Fitting a minibinder to strands and a proline-rich loop

A site built from beta strands and a proline-rich loop poses a mixed chemical problem. A binder has to cover greasy side chains while satisfying the backbone groups and charges around them, which would otherwise bond to water. Here that site belongs to a bacterial spore germination immunoglobulin-like domain-containing protein from Anaerolineae.

The target sequence: MEFFLPEEQDPHLKRLPPEEVRILSLGAEPYPDGRRLRVSLEITPFETRPHLEVTLRDPQGEEVSTVSLVEPMAWKLEFTMHLRGAKTAGEYTLLARLYYPPPLDPDRPQPINLDVPDTDRREVTIPLTPQP

The starting design, a helical minibinder of 93 residues: SIRIPLNRILLYLQAFAKNYQENALDEDMRRESVEELRGKIEEGADRVPPEIREKLEAALAAIENAPEDDEDAAKEMFALIEEIEILIGQLPQ

A model of the two together, with the target as the first chain:
């Protein structure tokens, strides 16, 4: 599968520095089983691998699941999120945060859900009918 | 300082364990994560104290041997991560 090359192979693909990297698209398709969600995420081709956090929330705003993508190699990503016993039908919220954490501190490990300013974020709503 | 490379490995372990707990890992993500972790651990192997190296290898083995979905496997991963974090914190600057 060709993840990052145009059909004509563009050797001039420009990779951008951290402050220029953005979420270009975010989408999701529910699986027929009503228990899973296929997430598609595209970001600006990057010079430096970013961090991403993708969180699914139910119609009441409660977190259903979260996926953490630490320094992914690709700028077009697909992955699965589970609804994990969510039962409420309605408009779910999928939030993607793109960020670059501060330099690692030799004195303190960094948590994977770092509370730092996002370089970008994108939110979509997705109608879901979960199956327990 | 070996703390920075070790803290980066810890970050990858935490991300894997979290995603495993969320059942968000497909086969490709698991394979890529294992390969990257193994590479990072081997990069610093000569500089890492034996006790930390043993725990890193145990964490990698736990990840490699985990079934597709197992609550006890997830708990083991987080327990090993916590032990490694403590050991890293005990290293001199």
């Amino acid at each position: 599968m060709e993840f990052f090359l145009p059909e004509e192979q563009d050797p001039h693909l420009k990779r951008l520095p951290p402050e220029e990297v953005r979420i270009l698209s975010l989408g999701a398709e529910p699986y027929p089983d009503g228990r899973r969600l296929r997430v598609s995420l595209e970001i600006t081709p990057f010079e430096t691998r970013p961090h991403l956090e993708v969180t699914l929330r139910d119609p009441q705003g409660e977190e259903v699941s979260t996926v953490s993508l630490v320094e992914p190699m690709a700028w077009k990503l697909e992955f699965t999120m589970h609804l994990r016993g969510a039962k409420t039908a309605g408009e779910y919220t999928l939030l993607a945060r793109l960020y670059y954490p501060p330099p690692l501190d030799p004195d303190r490990p960094q948590p994977i859900n770092l509370d730092v300013p996002d370089t970008d974020r994108r939110e979509v709503t997705i109608p879901l009918t979960p199956q327990p | 300082s070996i703390r920075i490379p070790l803290n980066r490995i810890l970050l990858y372990l935490q991300a894997f364990a979290k995603n495993y707990q969320e059942n968000a890992l497909d086969e490709d993500m698991r394979r890529e994560s294992v390969e990257e972790l193994r590479g990072k651990i081997e990069e610093g192997a000569d500089r890492v104290p034996p006790e930390i190296r043993e725990k890193l290898e145990a964490a990698l083995a736990a990840i490699e041997n985990a079934p597709e979905d197992d609550e006890d496997a997830a708990k083991e991963m987080f327990a090993l991560i916590e032990e490694i974090e403590i050991l890293i914190g005990q290293l001199p600057q």

The binder's first helix makes most of the initial contacts, reaching from the target's loop around P106 to its strands around V67 and H82. Each trial alters the best design so far and is compared with it. All structures and binding effects here come from computation, and none has been measured.

Trial 1. Binder Y12, in the first helix, rests against target V70 and E71 and hydrogen bonds to E71. If we introduce Y12N, should we expect the binder to improve?

Result: No, expect a decline. The variant has no reliably predicted pose. Asparagine is probably too short to replace the ring's packing or the hydroxyl's bond.

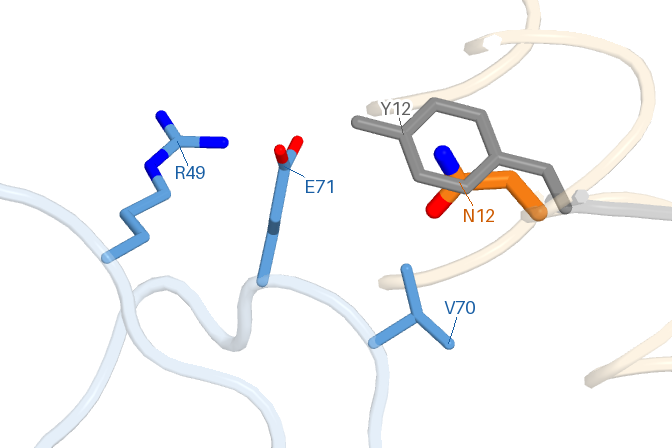
Y12N, with the old side chain in gray, the new one in orange and target R49, V70 and E71 in blue. Here and below, any dashes link polar atoms that lie close in one sampled model; some don't hold up in repeat predictions, and the text doesn't count them.

Trial 2. Binder I4, early in the first helix, touches target loop residues L104 and P106. What is the binding outcome of I4W?

Result: A predicted reduction. Tryptophan makes no lasting contact with the target, suggesting that its broad ring cannot settle where isoleucine fits.

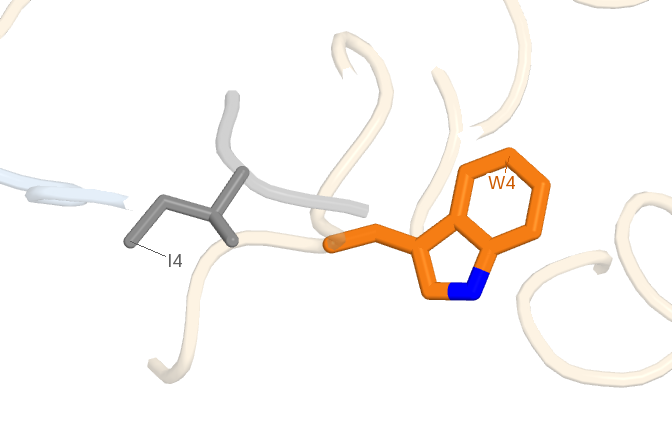
I4W, with the old binder laid onto the new pose and no target residue close enough to draw.

Trial 3. Binder N19, in the first helix, hydrogen bonds to the backbone of target S68, while binder A24, in the following loop, touches target V67. If N19M/A24L were the only difference, would binding remain the same?

Result: No, it is predicted to fall sharply. No dependable pose emerges. Methionine's side chain cannot make the backbone bond, but either change could be responsible.

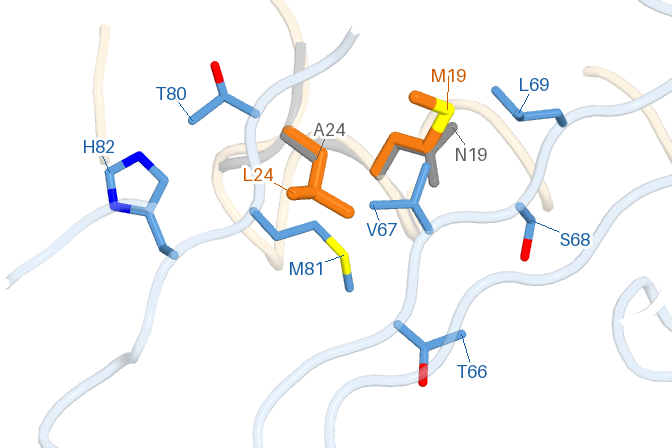
N19M/A24L laid onto the earlier design's pose, near target V67, S68 and H82.

Trial 4. Should we expect an improvement from N19V alone, replacing the asparagine that bonds to target S68?

Result: No, expect a large decline. The binder cannot be placed with confidence. Valine has no amide to offer the target's backbone and is a modest helix former, and both may matter.

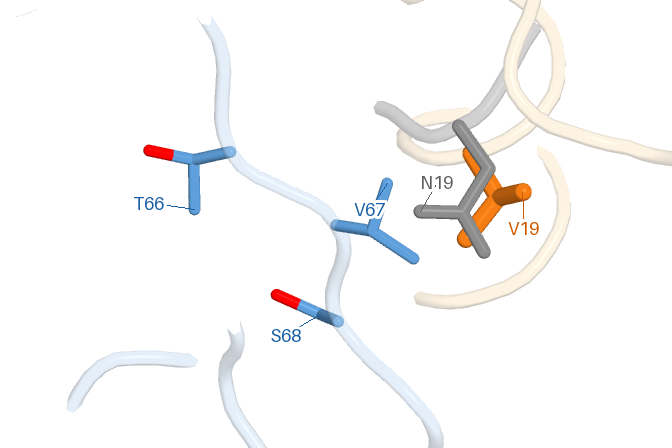
N19V beside target T66, V67 and S68.

Trial 5. Binder E85, in the fourth helix, has no consistent contact with the target. What does E85K do to binding?

Result: A predicted improvement, and E85K is carried forward. The lysine lies against target P109, and binder Q14 gains a hydrogen bond to the backbone of target Q110. A flexible, positive side chain may suit this target loop, which carries the acidic D105 and D107.

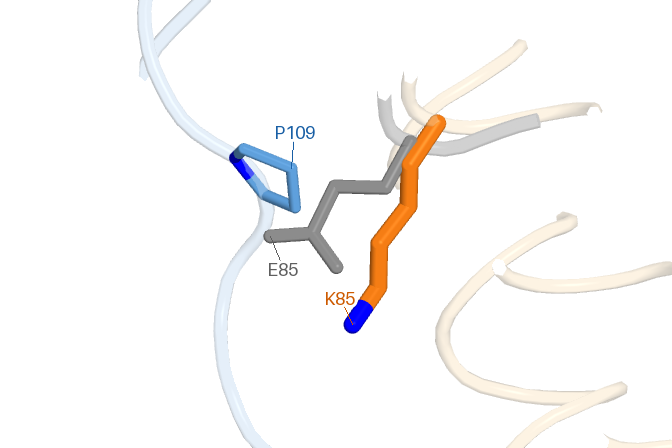
E85K beside target P109.

Trial 6. Binder A24 now only grazes target V67, F79 and T80, and binder E32, in the second helix, grazes target M73. With A24M/E32Q as the only difference, would binding stay the same?

Result: No, it is predicted to increase, and both changes are kept. M24 meets target H82, while Q32 only brushes target V70 through M73. Binder N19 gains packing against target V67, and binder E22 and N23 bond to the backbone of target T66. Some contacts go, including binder Q14's new bond. Methionine's reach may help seat the end of the helix, though the pair shares the credit.

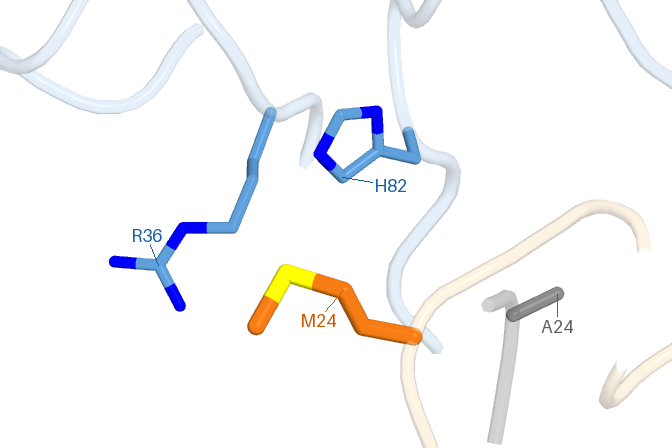
A24M near target R36 and H82, with the old binder laid onto the new pose.

Trial 7. Binder K18, in the first helix, leans on target I112. If we introduce K18M, should the binder improve?

Result: No, expect no meaningful change, so K18 stays. Methionine touches target T66, V67 and S68 as well as I112, but amid other shifts, binder N19 and M29 lose some packing. The gains and losses may cancel.

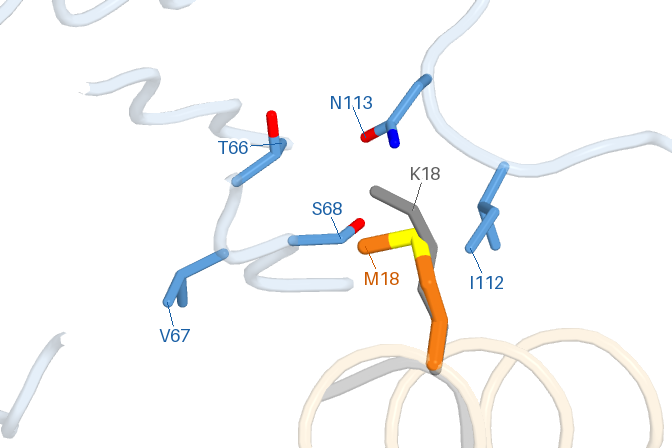
K18M among target T66, V67, S68 and I112.

Trial 8. Binder M24 sits in the loop, against target H82. What is the binding outcome of M24T?

Result: A large predicted reduction. Threonine touches target V67 instead. Binder E22 and N23 lose their hydrogen bonds to the target's backbone, although N23 finds other contacts with target H82. The short, branched side chain seems to shift its neighbors out of alignment.

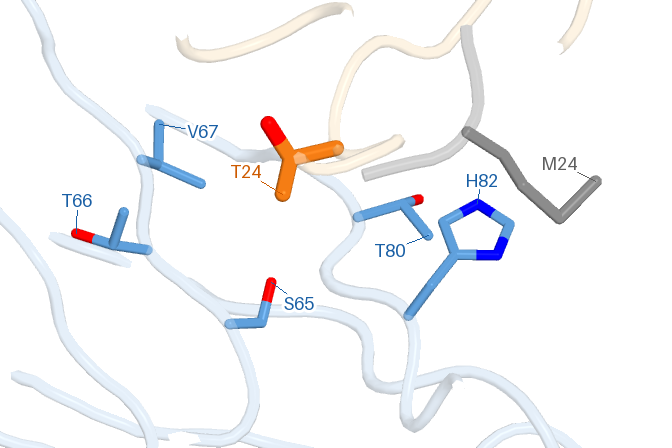
M24T near target T66, V67 and H82, with the old binder laid onto the new pose.

Trial 9. If M24W were the only difference, again replacing the methionine against target H82, would binding remain the same?

Result: Yes, it is predicted to stay about level, and M24 is retained. Tryptophan keeps the contact with target H82 and adds target R84. There appears to be room for bulk here, with little reward for it.

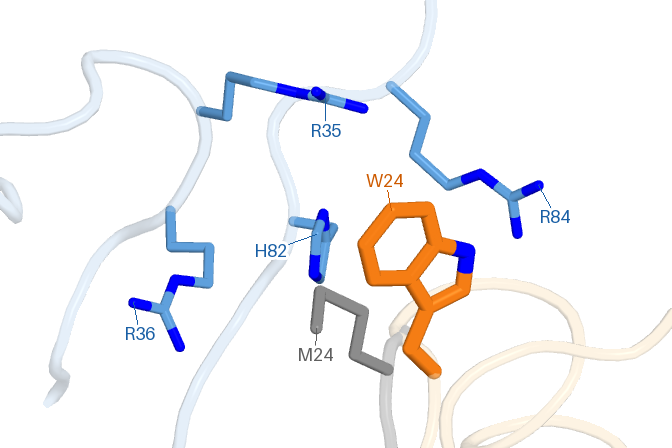
M24W beside target R35, R36, H82 and R84.

Trial 10. Binder L11, midway along the first helix, nestles against target Q110 and I112. Should we expect L11F to improve the binder?

Result: No, expect a steep decline. No trustworthy pose is found. Both residues are hydrophobic, so the likely problem is shape, with a rigid ring too large for leucine's space.

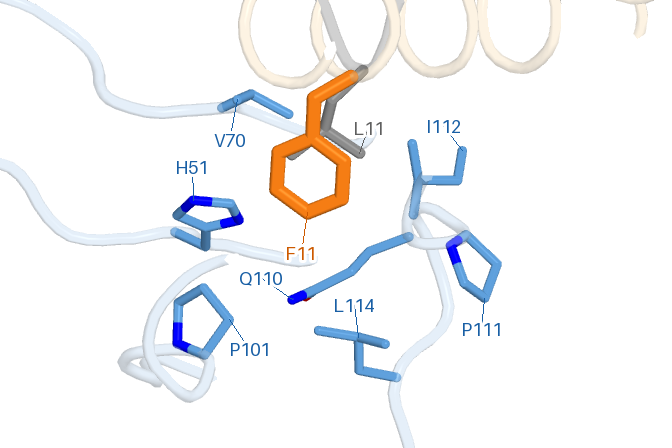
L11F among target H51, V70, Q110 and I112.

Trial 11. In the binder's first helix, L10 lightly brushes target P109 and A15 sits against target V70. What does L10A/A15L do to binding?

Result: A large predicted reduction. The pose becomes uncertain. Leucine at 15 may crowd the target's strand, but that cannot be separated from the loss of L10.

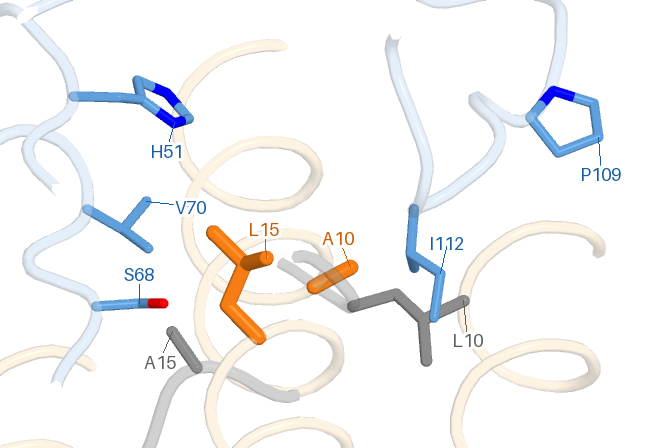
L10A/A15L near target S68, V70, P109 and I112.

Trial 12. Binder N19 now lies against target V67 and S68, still bonding to the latter's backbone. With N19H as the only difference, would binding hold steady?

Result: No, it is predicted to drop sharply, leaving no reliable pose. Histidine can form hydrogen bonds, yet it fares badly, as valine does. The position seems to need asparagine's particular size and geometry.

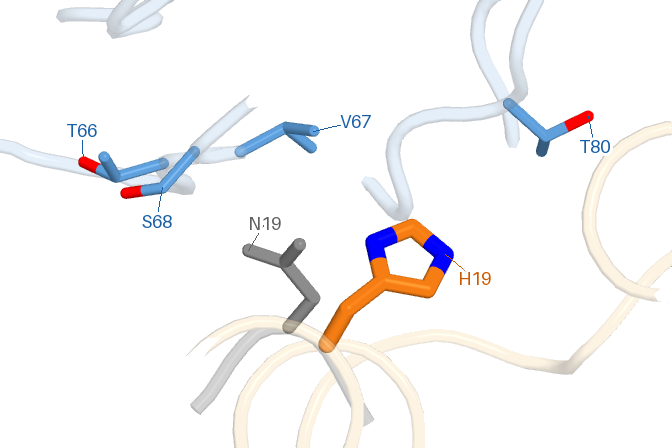
N19H beside target T66, V67, S68 and T80.

Trial 13. If we introduce M24L where the binder's loop meets target H82, should we expect an improvement?

Result: No, expect a decline. Leucine still touches target H82, but binder N19 loses packing against target S68, and binder D69 loses a salt bridge to target R84. Taken with threonine and tryptophan, this suggests that longer side chains hold the surrounding interface in a better position.

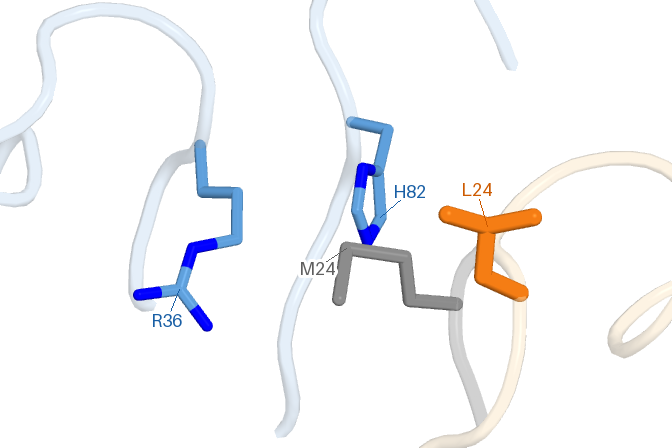
M24L beside target R36 and H82.

Trial 14. Binder K85 reaches from the fourth helix to target P109. What is the binding outcome of K85W?

Result: A large predicted reduction. Tryptophan also touches that proline, but binder L11 loses target I112, and binder N23 and D26 lose bonds to the backbone of target H82 and T80. Touching P109 is apparently not enough, and lysine's charge or flexibility may be what counts.

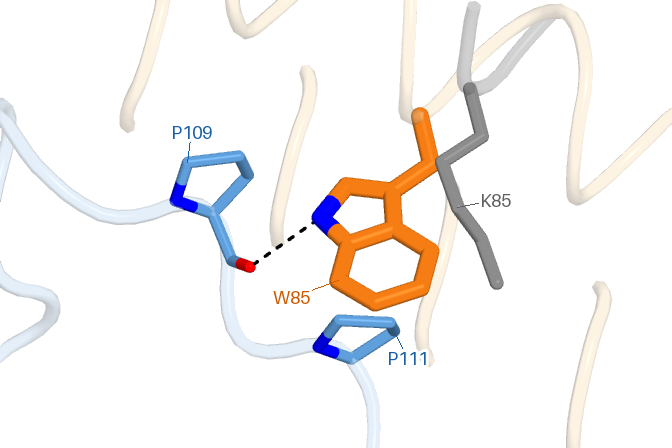
K85W beside target P109 and P111.

Trial 15. Binder A15 presents its methyl group to target V70. If A15R were the only difference, would binding remain the same?

Result: No, a large decrease is expected. The complex has no dependable pose. As in the variant containing A15L, a bigger side chain plausibly keeps the helix from lying close to the strand.

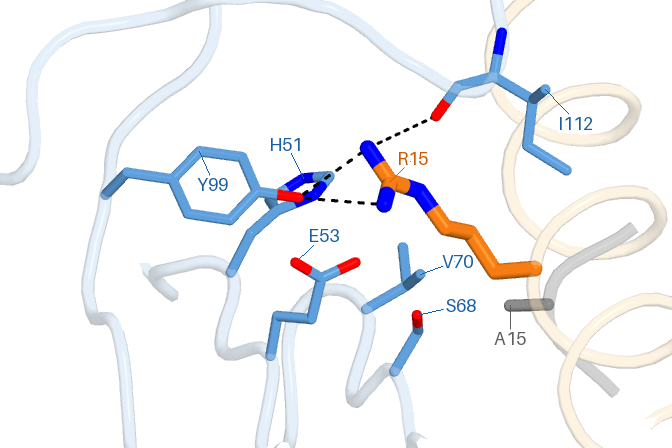
A15R among target H51, E53, S68 and V70.

Trial 16. Binder N7, in the first helix, hydrogen bonds to the backbone of target D105. Should we expect N7D to improve the binder?

Result: No, expect a large decline. Aspartate only skims target L104, P109 and Q110, and binder R3, D26 and M29 also lose contacts. Aspartate cannot donate a hydrogen bond as the amide can, and its negative charge is probably unwelcome beside this acidic loop.

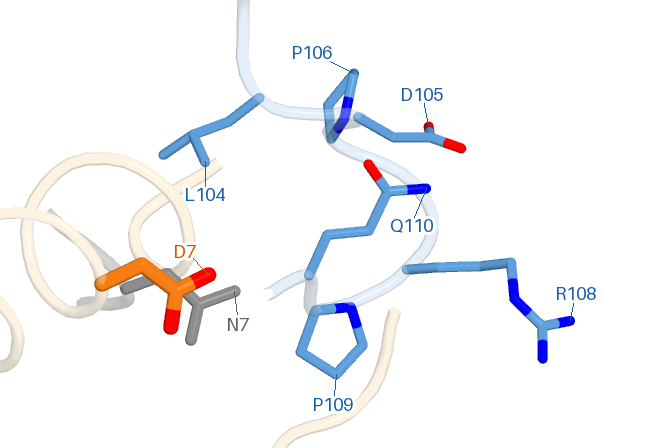
N7D near target L104, D105, P109 and Q110.

Trial 17. What is the binding outcome of N7Q, which replaces that same partner of the target's D105 backbone?

Result: A predicted improvement, and N7Q is kept. Glutamine bonds to the backbone of target P106 instead. Binder I4 adds contact with target D105, and binder Q14 regains its bond to the backbone of target Q110. A neutral amide with one more carbon of reach appears to fit the loop better.

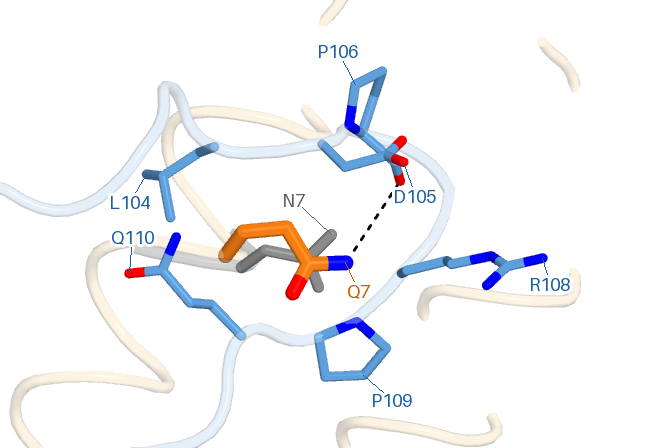
N7Q near target D105, P106 and Q110.

The best design overall carries N7Q/A24M/E32Q/E85K. It is predicted to bind far better than the starting design, and its interface is modelled with confidence.

Its sequence: SIRIPLQRILLYLQAFAKNYQENMLDEDMRRQSVEELRGKIEEGADRVPPEIREKLEAALAAIENAPEDDEDAAKEMFALIEEIKILIGQLPQ

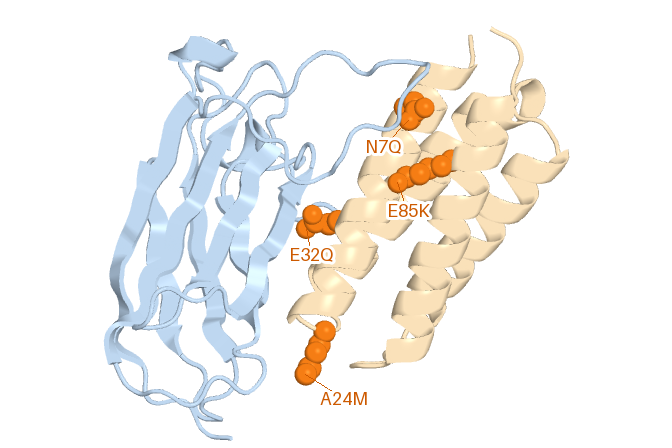
The whole final complex, with the target in pale blue, the binder in pale orange and the side chains that differ from the start as orange spheres.

What does this target want from a binder? Along its strands, the predictions favor a closely fitting helix that hydrogen bonds to the target's backbone. Binder N19 serves target S68, binder E22 and N23 serve target T66, and binder D26, just past the helix, serves target T80. Over target V70, they favor a small alanine at binder position 15 and tyrosine at 12. Salt bridges from binder R8 to target E71 and binder E36 to target R49 appear in both the starting and final models, though neither is tested directly.

Facing the target's proline-rich loop, the predictions favor medium aliphatic side chains at binder positions 4 and 11, a neutral amide at 7, preferably glutamine, and lysine at 85. Beside target H82, binder position 24 does best with a long side chain such as methionine or tryptophan. Position 18 accepts lysine or methionine, and the separate value of Q32 is unknown.

The predictions weigh against aromatic rings at binder positions 4, 11 and 85, bulk at 15, negative charge at 7, shorter side chains at 12 and 24, and every replacement tried for N19.